User: The target is a DinB superfamily protein from Thalassoglobus, possibly just one domain of it, and the binder is a nanobody.

Target sequence: MDSTITAFRFTLSYAKDLVHDIDDADMAQMPHPGMNHPAWILGHLALGADFVSLLLGGELETDEQWMKTYGPGSQPIDDRSAYASKAELLSLMDQLYERAEKIASAATEEQLAGPNQTPFLVEQFPTVGDLLIHLLTTHPASHLGQLSAWRRCVGKKSVLGV

Starting nanobody: QVKLQESGGGLVQPGESLTLSCAVSVRNFSKSSTGWYRQAPGKQREMVASIFLFDYTDYLDSVKGRFTVSRDNTKNTVKLQMNSLKPEDTAIYYCNAVKYGGGGPRRYWGQGTQVTVSS

Predicted starting complex, target first:
């Protein structure tokens, strides 16, 4: 198993730990204006996993409304009703992470060497493989760091002791 | 096979408007990405406006507020409304689309249409 896939699995388990003690009603709380909150972060990471599958020849399972609410360029708001329930977010993350892991594990060298054909970070990540490493590791790690900081803003303890 | 055909280019005065149109021959157009790049003489090709998948739009900073990209999924067309044109907007404008699926994403280009804004 590629070490990148091991890191990807860890980000799912870490996400679950970071939200385990957050009540569903509090998932969209914004302690500071414009701060990404747990509901948005989980939905955004679910979309990221769906993009992994798309880049490797799969089809998106998320829809247009998910893209508008959680996707690139969306702005979190502190209206809880605008976001899916905690249970729905976690269920979709499980589903899309599992699918993305299977597809990424089966990726060929030819697919990974192909050019990045998305609008995102093409100069930094010129190949599919470069973008996938970001989507599997650094992207979820960055957003989970935001979630860990959010926990401190609302008075919760760190999860990994840091 | 994906085919793209631009139209609507031409010569205009500063401050005038143009609408570029592109017919895109691709299955599942609403799940493709599409948009406009441009290339001025002696410069690199640059993204002007894009629609990623459904309706996520992005713009080159210098055209924000002046240019609007849109698409009609029933007619498989993408348009670029260009308002308040400036001489620095002079370029060949290329329609493009990205088809996802199969062996992964692949980008296709049109032939280009010239836009000239007189100085």
């Amino acid at each position: 198993m590629d070490s990148t896939i091991t890191a990807f699995r860890f980000t799912l388990s870490y996400a679950k730990d970071l939200v385990h003690d957050i009540d569903d009603a509090d998932m969209a709380q914004m302690p500071h204006p414009g701060m990404n909150h747990p509901a948005w972060i989980l939905g955004h990471l679910a979309l990221g996993a769906d993009f992994v599958s798309l880049l490797l020849g799969g089809e998106l399972e998320t829809d247009e409304q998910w893209m508008k609410t959680y996707g690139p360029g969306s702005q979190p708001i502190d209206d809880r009703s605008a976001y899916a329930s905690k249970a729905e977010l976690l269920s979709l993350m499980d589903q899309l992470y599992e699918r993305a892991e299977k597809i990424a594990s089966a990726a060929t060298e030819e697919q990974l060497a192909g050019p990045n054909q998305t609008p995102f970070l093409v100069e930094q990540f010129p190949t599919v493989g470069d973008l996938l490493i970001h989507l599997l590791t650094t992207h979820p790690a960055s957003h989970l760091g935001q979630l860990s900081a959010w926990r401190r803003c609302v008075g919760k303890k760190s999860v990994l002791g840091v | 096979q994906v085919k793209l055909q631009e139209s609507g280019g031409g010569l205009v005065q500063p401050g005038e408007s143009l609408t570029l149109s592109c017919a895109v021959s691709v299955r599942n157009f609403s799940k493709s990405s599409t948009g406009w790049y441009r290339q001025a003489p002696g410069k690199q090709r640059e993204m002007v406006a894009s629609i990623f998948l459904f309706d996520y739009t992005d713009y080159l900073d210098s055209v924000k507020g002046r240019f609007t990209v849109s698409r009609d999924n029933t007619k498989n067309t993408v348009k670029l409304q260009m308002n308040s044109l400036k001489p620095e907007d002079t370029a060949i404008y290329y329609c493009n689309a990205v088809k996802y699926g199969g062996g992964g994403p692949r980008r296709y280009w049109g032939q280009g249409t010239q836009v000239t804004v007189s100085s």

How does this design sit?

Reply: The structures and binding outcomes here are all computed predictions, with no assay behind them. Numbering is sequential along each chain, not by an antibody scheme.

The binder's CDR2 residues F52, L53, F54 and Y56 cover a largely hydrophobic target surface: helix residues F51, L54 and M67, and loop residues L60, P72 and T118 to F120. Binder D55 lies near the like charge of target E64. In CDR3, Y100 meets target L54, while P105 and R107 reach target Q117.

User: Binder F52 nestles among target F51, M67, T118, P119 and F120. What does F52Y do?

Reply: It is predicted to bind worse than the starting design, our first reference, and has no reliable pose. The added hydroxyl probably fits poorly in such greasy surroundings.

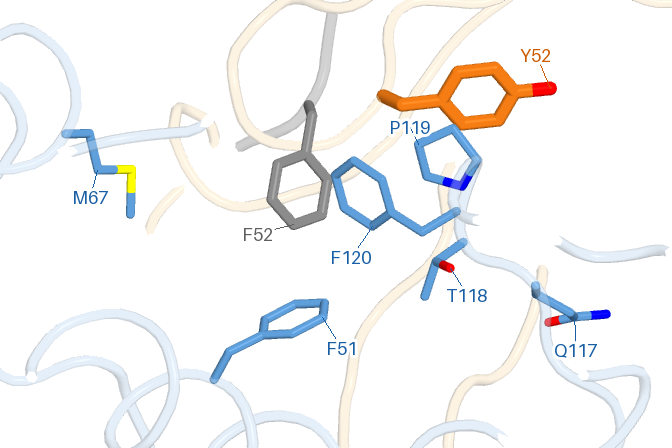
F52Y beside target F51, M67 and Q117 to F120, with the old side chain gray, the new one orange and target residues blue. Dashes in these pictures mark polar contacts in a single prediction; only those that persist from model to model count as bonds in the text.

User: Binder V98, in CDR3, only grazes target Q117. What about V98T?

Reply: Predicted binding is worse, and the mutant's placement is uncertain. Threonine has nearly valine's shape, so the added polarity may be the problem.

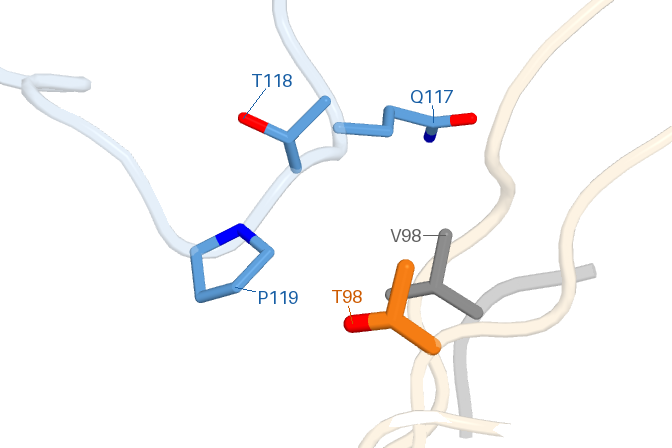
V98T near target Q117, T118 and P119.

User: Binder G101, also in CDR3, brushes target G57. And G101H?

Reply: This mutant is predicted to bind worse, with no dependable pose. Histidine may crowd the target loop or restrict a bend that glycine allows.

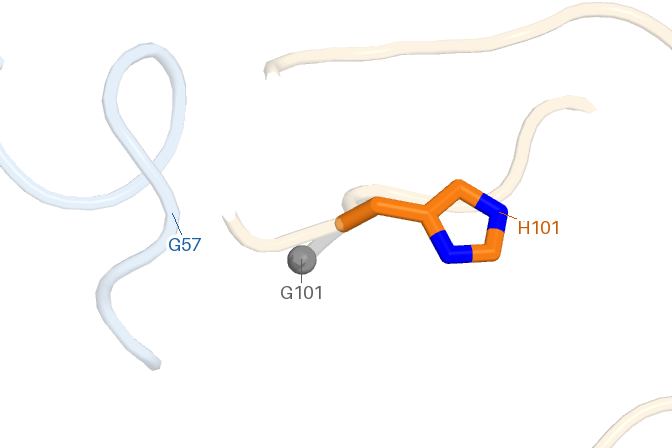
G101H beside target G57.

User: Binder T34, in CDR1, has no lasting contact with the target. What happens with T34V?

Reply: It is predicted to bind better and becomes the reference. V34 also stays off the target. Binder Y56 gains target G73 and binder R107 hydrogen-bonds to the target's T118 backbone, while binder L53 loses target L54 and L60, and binder F54 loses target D63. The effect is presumably indirect, perhaps through firmer packing beneath the binding loops.

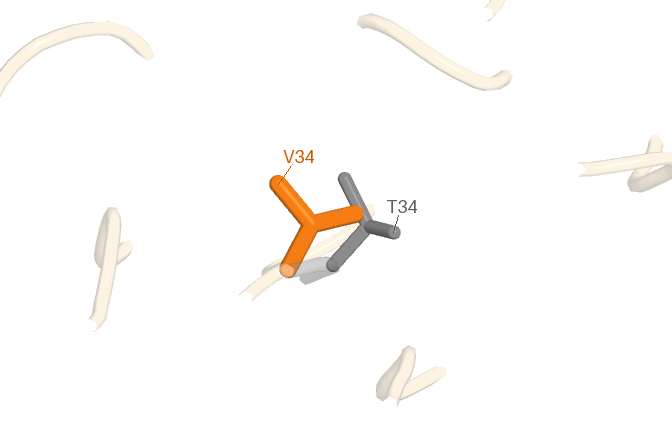
T34V, with no target residue close enough to draw.

User: Binder R106, in CDR3, lightly touches target Q117. How does R106E fare?

Reply: The prediction is worse binding. E106 makes no stable contact and the pose shifts: binder K31 hydrogen-bonds to the target's L60 backbone, but the new contacts with target G73 and the T118 backbone go. A negative charge may be unwelcome near a site containing target E59, D63 and E64.

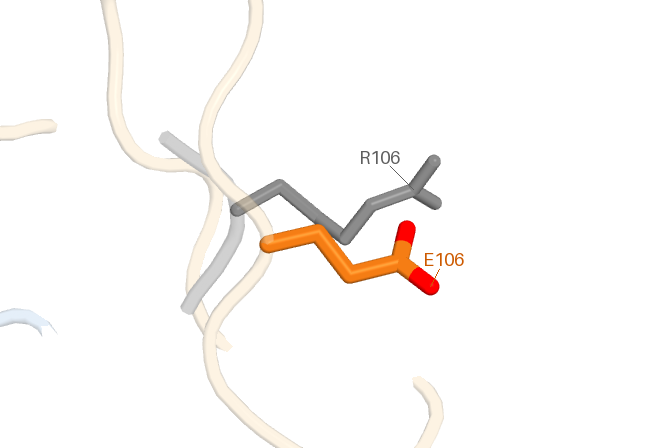
R106E, with no target residue within drawing range.

User: Binder Y100 rests against target L54. What about Y100W?

Reply: The mutant is predicted to bind better, so the reference now carries T34V and Y100W. W100 keeps target L54 and adds Q117 and T118, its larger ring plausibly bridging helix and loop. Binder F52 and L53 also gain target L54, though binder P105 leaves target L55.

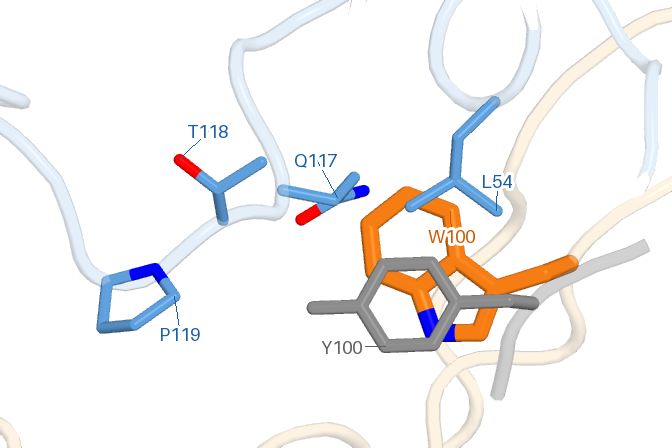
Y100W among target L54, Q117, T118 and P119.

User: Binder Y56 now lies against target M67, P72, P119 and F120. What does Y56N do?

Reply: It is predicted to bind far worse, and no trustworthy pose emerges. A small polar amide probably cannot replace a broad ring against prolines and other nonpolar side chains.

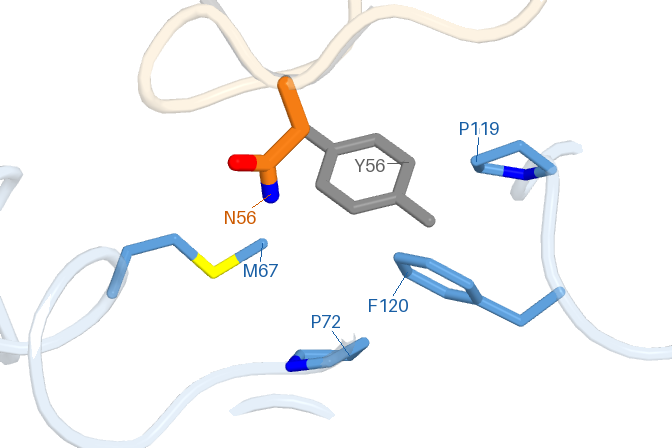
Y56N laid onto the earlier design's pose, with target M67, P72, P119 and F120.

User: In this reference, binder F52 touches target L54 as well as F51, M67 and T118 to F120. What does F52Y do here?

Reply: Predicted binding is far worse, again without a settled pose. Losing in both backgrounds suggests that this pocket offers the hydroxyl no room or no partner.

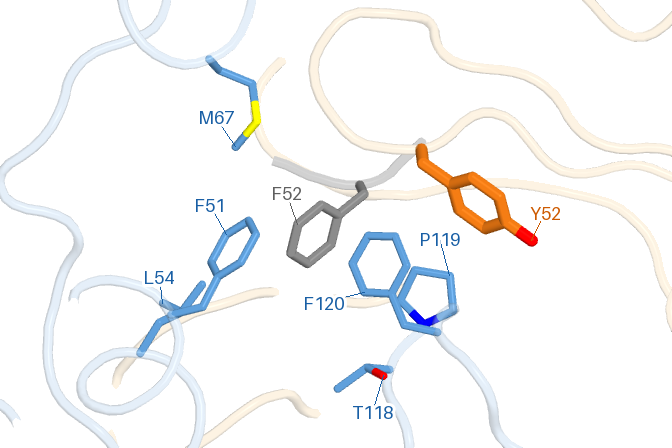
F52Y among target F51, L54, M67 and T118 to F120.

User: Binder W100 spans target L54, Q117 and T118. And W100T?

Reply: This one is predicted to bind far worse and cannot be placed with confidence. Threonine is likely too short to fill the space a large ring occupies.

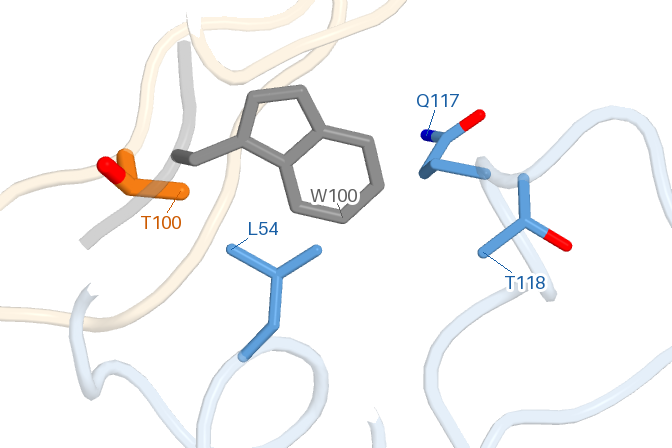
W100T laid onto the earlier design's pose, with target L54, Q117 and T118.

User: Binder R106 skims target Q117, while binder R107 lies against it and hydrogen-bonds to its side chain and backbone. What about R106W and R107G together?

Reply: The pair is predicted to bind better, and both join the reference. W106 still only skims target Q117, and G107 bonds to Q117 through its own backbone. Binder G104 gains a backbone-to-backbone hydrogen bond with target G57, while binder F52 loses target L54 and binder P105 loses Q117. CDR3 may settle more easily against the target, but neither mutation can be credited alone.

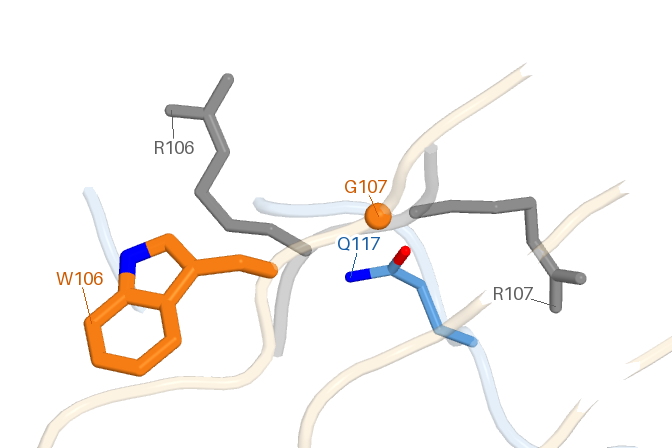
R106W and R107G near target Q117.

User: Binder G104 has that backbone bond to target G57. What happens with G104D?

Reply: It is predicted to bind far worse, and its pose is unresolved. A side chain could disturb the close backbone approach, and the charge may be repelled by target E59.

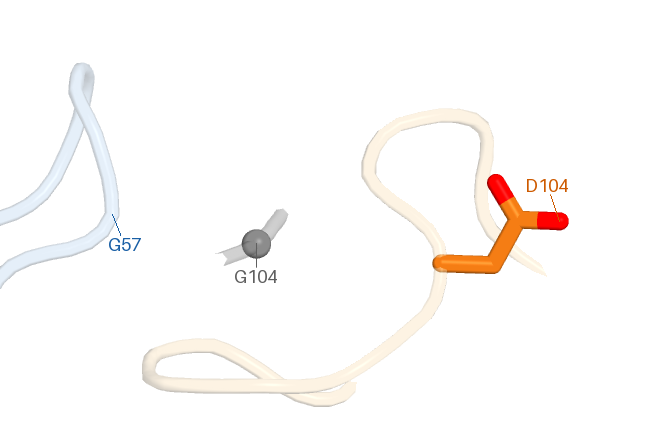
G104D laid onto the earlier design's pose, beside target G57.

User: Binder K99, in CDR3, makes no regular contact with the target. And K99R?

Reply: Predicted binding is about the same, so the reference keeps K99. Arginine preserves the charge and likewise stays off the target, which probably explains the tolerance.

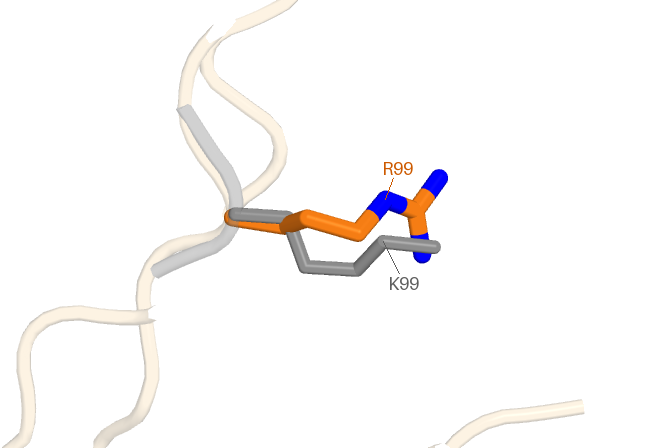
K99R, with no target residue near enough to show.

User: Binder G103 also forms a backbone hydrogen bond with the backbone of target G57. What does G103A do?

Reply: The mutant is predicted to bind far worse. A103 loses the bond and only brushes G57, and binder F52 loses target T118. Even a methyl group seems too much for this turn.

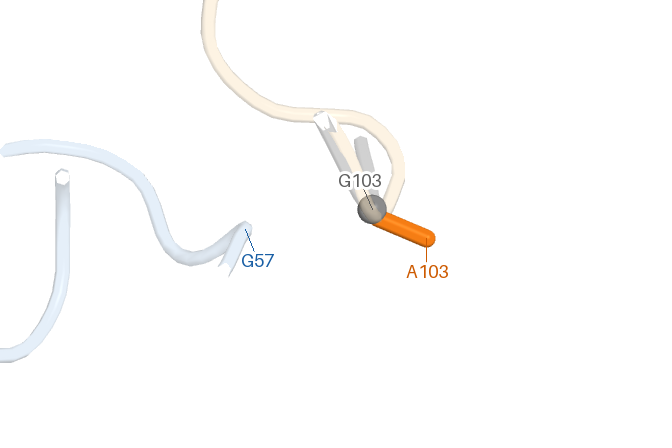
G103A next to target G57.

User: Binder F54 covers target L60, D63, E64 and M67. How does F54M fare?

Reply: Far worse binding is predicted. M54 retains only target E64. Binder Y56 also loses target M67, and binder G102 its backbone bond to target G57. A flexible chain probably supports the interface less well than a flat ring.

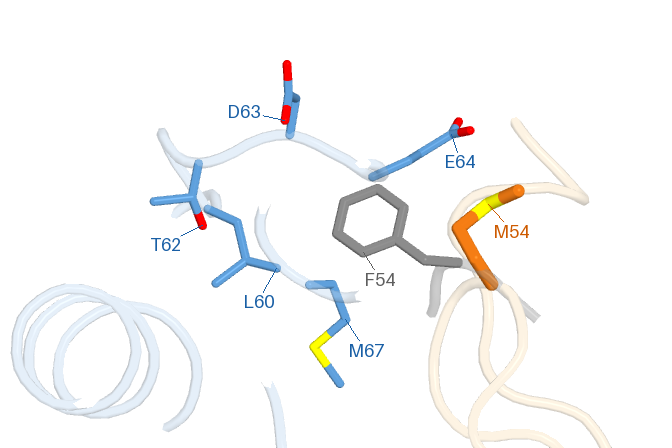
F54M among target L60, T62, D63, E64 and M67.

User: And F54L, at that same ring?

Reply: It too is predicted to bind far worse. The leucine keeps target D63, E64 and M67 but misses L60, and binder W100 gains target L55. Together with methionine, this suggests that hydrophobicity is not enough without phenylalanine's shape and reach.

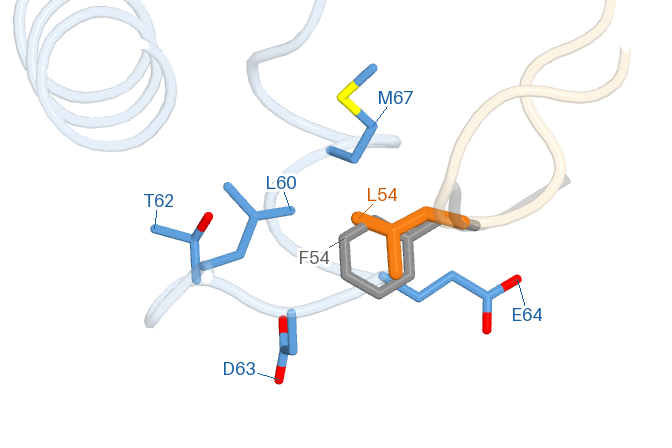
F54L among target L60, T62, D63, E64 and M67.

User: Binder W100 still sits on target L54, Q117 and T118. What about W100H?

Reply: Predicted binding is far worse. H100 merely grazes target L54, G57 and Q117, the pose shifts, and binder G102 and G103 lose their backbone bonds to target G57. The smaller, more polar ring apparently fails to anchor CDR3.

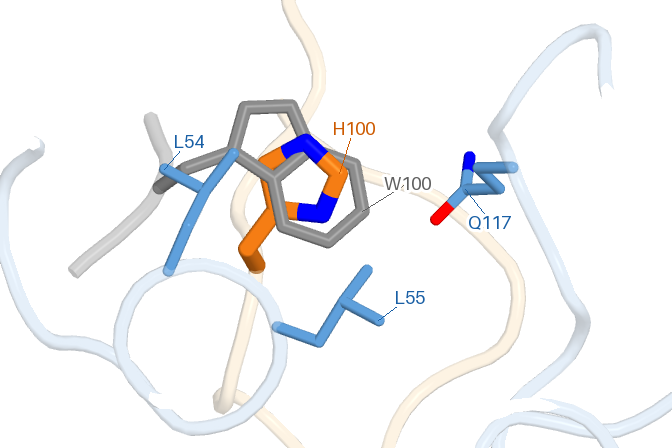
W100H with the old binder laid onto the new pose, near target L54, L55 and Q117.

User: Back at binder G104 and its bond to target G57, what does G104N do?

Reply: It is predicted to bind worse. N104 trades that bond for contact and a hydrogen bond with target Q111, and binder Y56 loses target P119. The loss is smaller than with aspartate, which suggests that a side chain hurts here and a negative one hurts more.

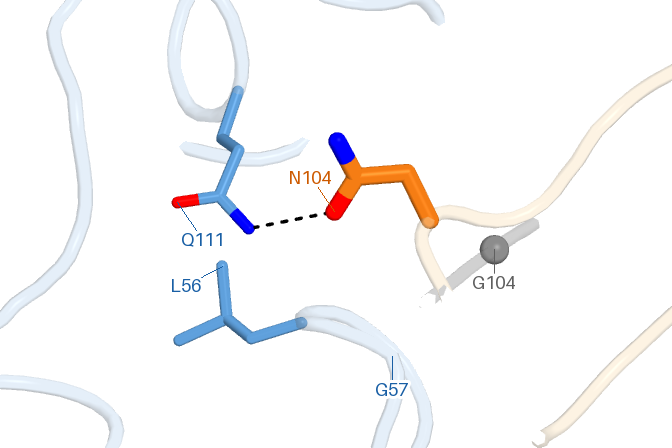
G104N near target L56, G57 and Q111.

User: Binder G107 hydrogen-bonds to target Q117 through its backbone. And G107Q?

Reply: Predicted binding is essentially unchanged, and the reference keeps G107. Q107 leans on target Q117 without that bond, and binder P105 regains Q117. The exchange may roughly balance, so glycine seems optional here.

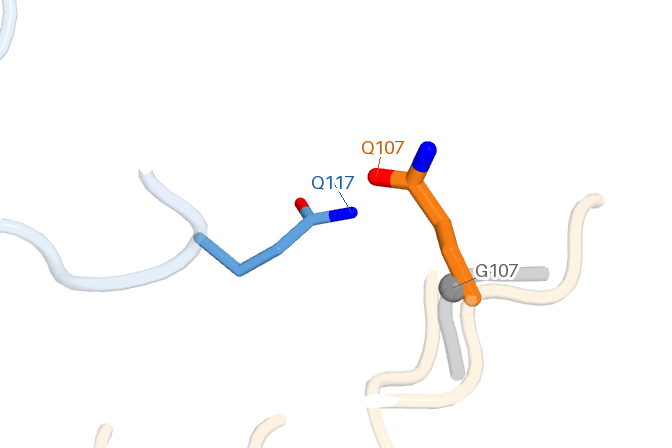
G107Q beside target Q117.

User: Which design comes out best overall?

Reply: The one with T34V, Y100W, R106W and R107G. It is predicted to bind far better than the start, and its modelled interface is confident.

Final nanobody: QVKLQESGGGLVQPGESLTLSCAVSVRNFSKSSVGWYRQAPGKQREMVASIFLFDYTDYLDSVKGRFTVSRDNTKNTVKLQMNSLKPEDTAIYYCNAVKWGGGGPWGYWGQGTQVTVSS

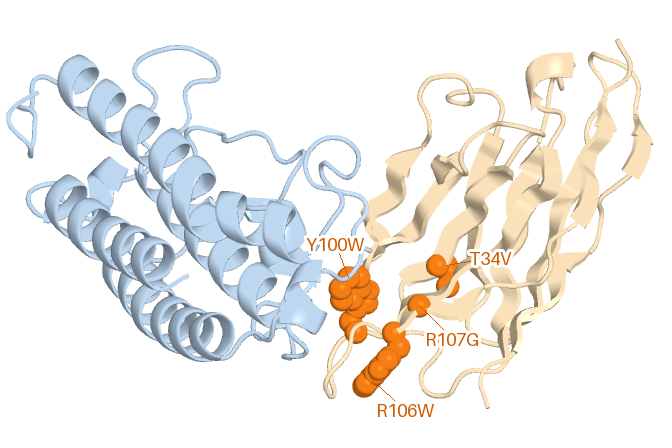
The whole final complex, with the target pale blue, the binder pale orange and the side chains that differ from the start as orange spheres.

User: What does this target want from a binder?

Reply: The predictions favor aromatic rings on its hydrophobic surface. In the binder's CDR2, that means F52 against target T118 to F120, F54 across target L60 to M67, and Y56 against target M67, P72, P119 and F120, with binder L53 covering target L54 and L60. In CDR3, they favor tryptophan at 100, linking target L54 to Q117 and T118, and glycines from 101 to 104, which let the backbone of 102 to 104 hydrogen-bond to target G57.

Valine is preferred to threonine at binder 98, beside target Q117, and at 34, away from the target. Binder 99 and 107 allow some variation, and W106 with G107 is favored as a pair.

The changes to avoid in the binder, by these predictions, are a hydroxyl at 52, smaller or nonaromatic residues at 54, 56 and 100, side chains at 101, 103 and 104, and negative charge at 104 or 106.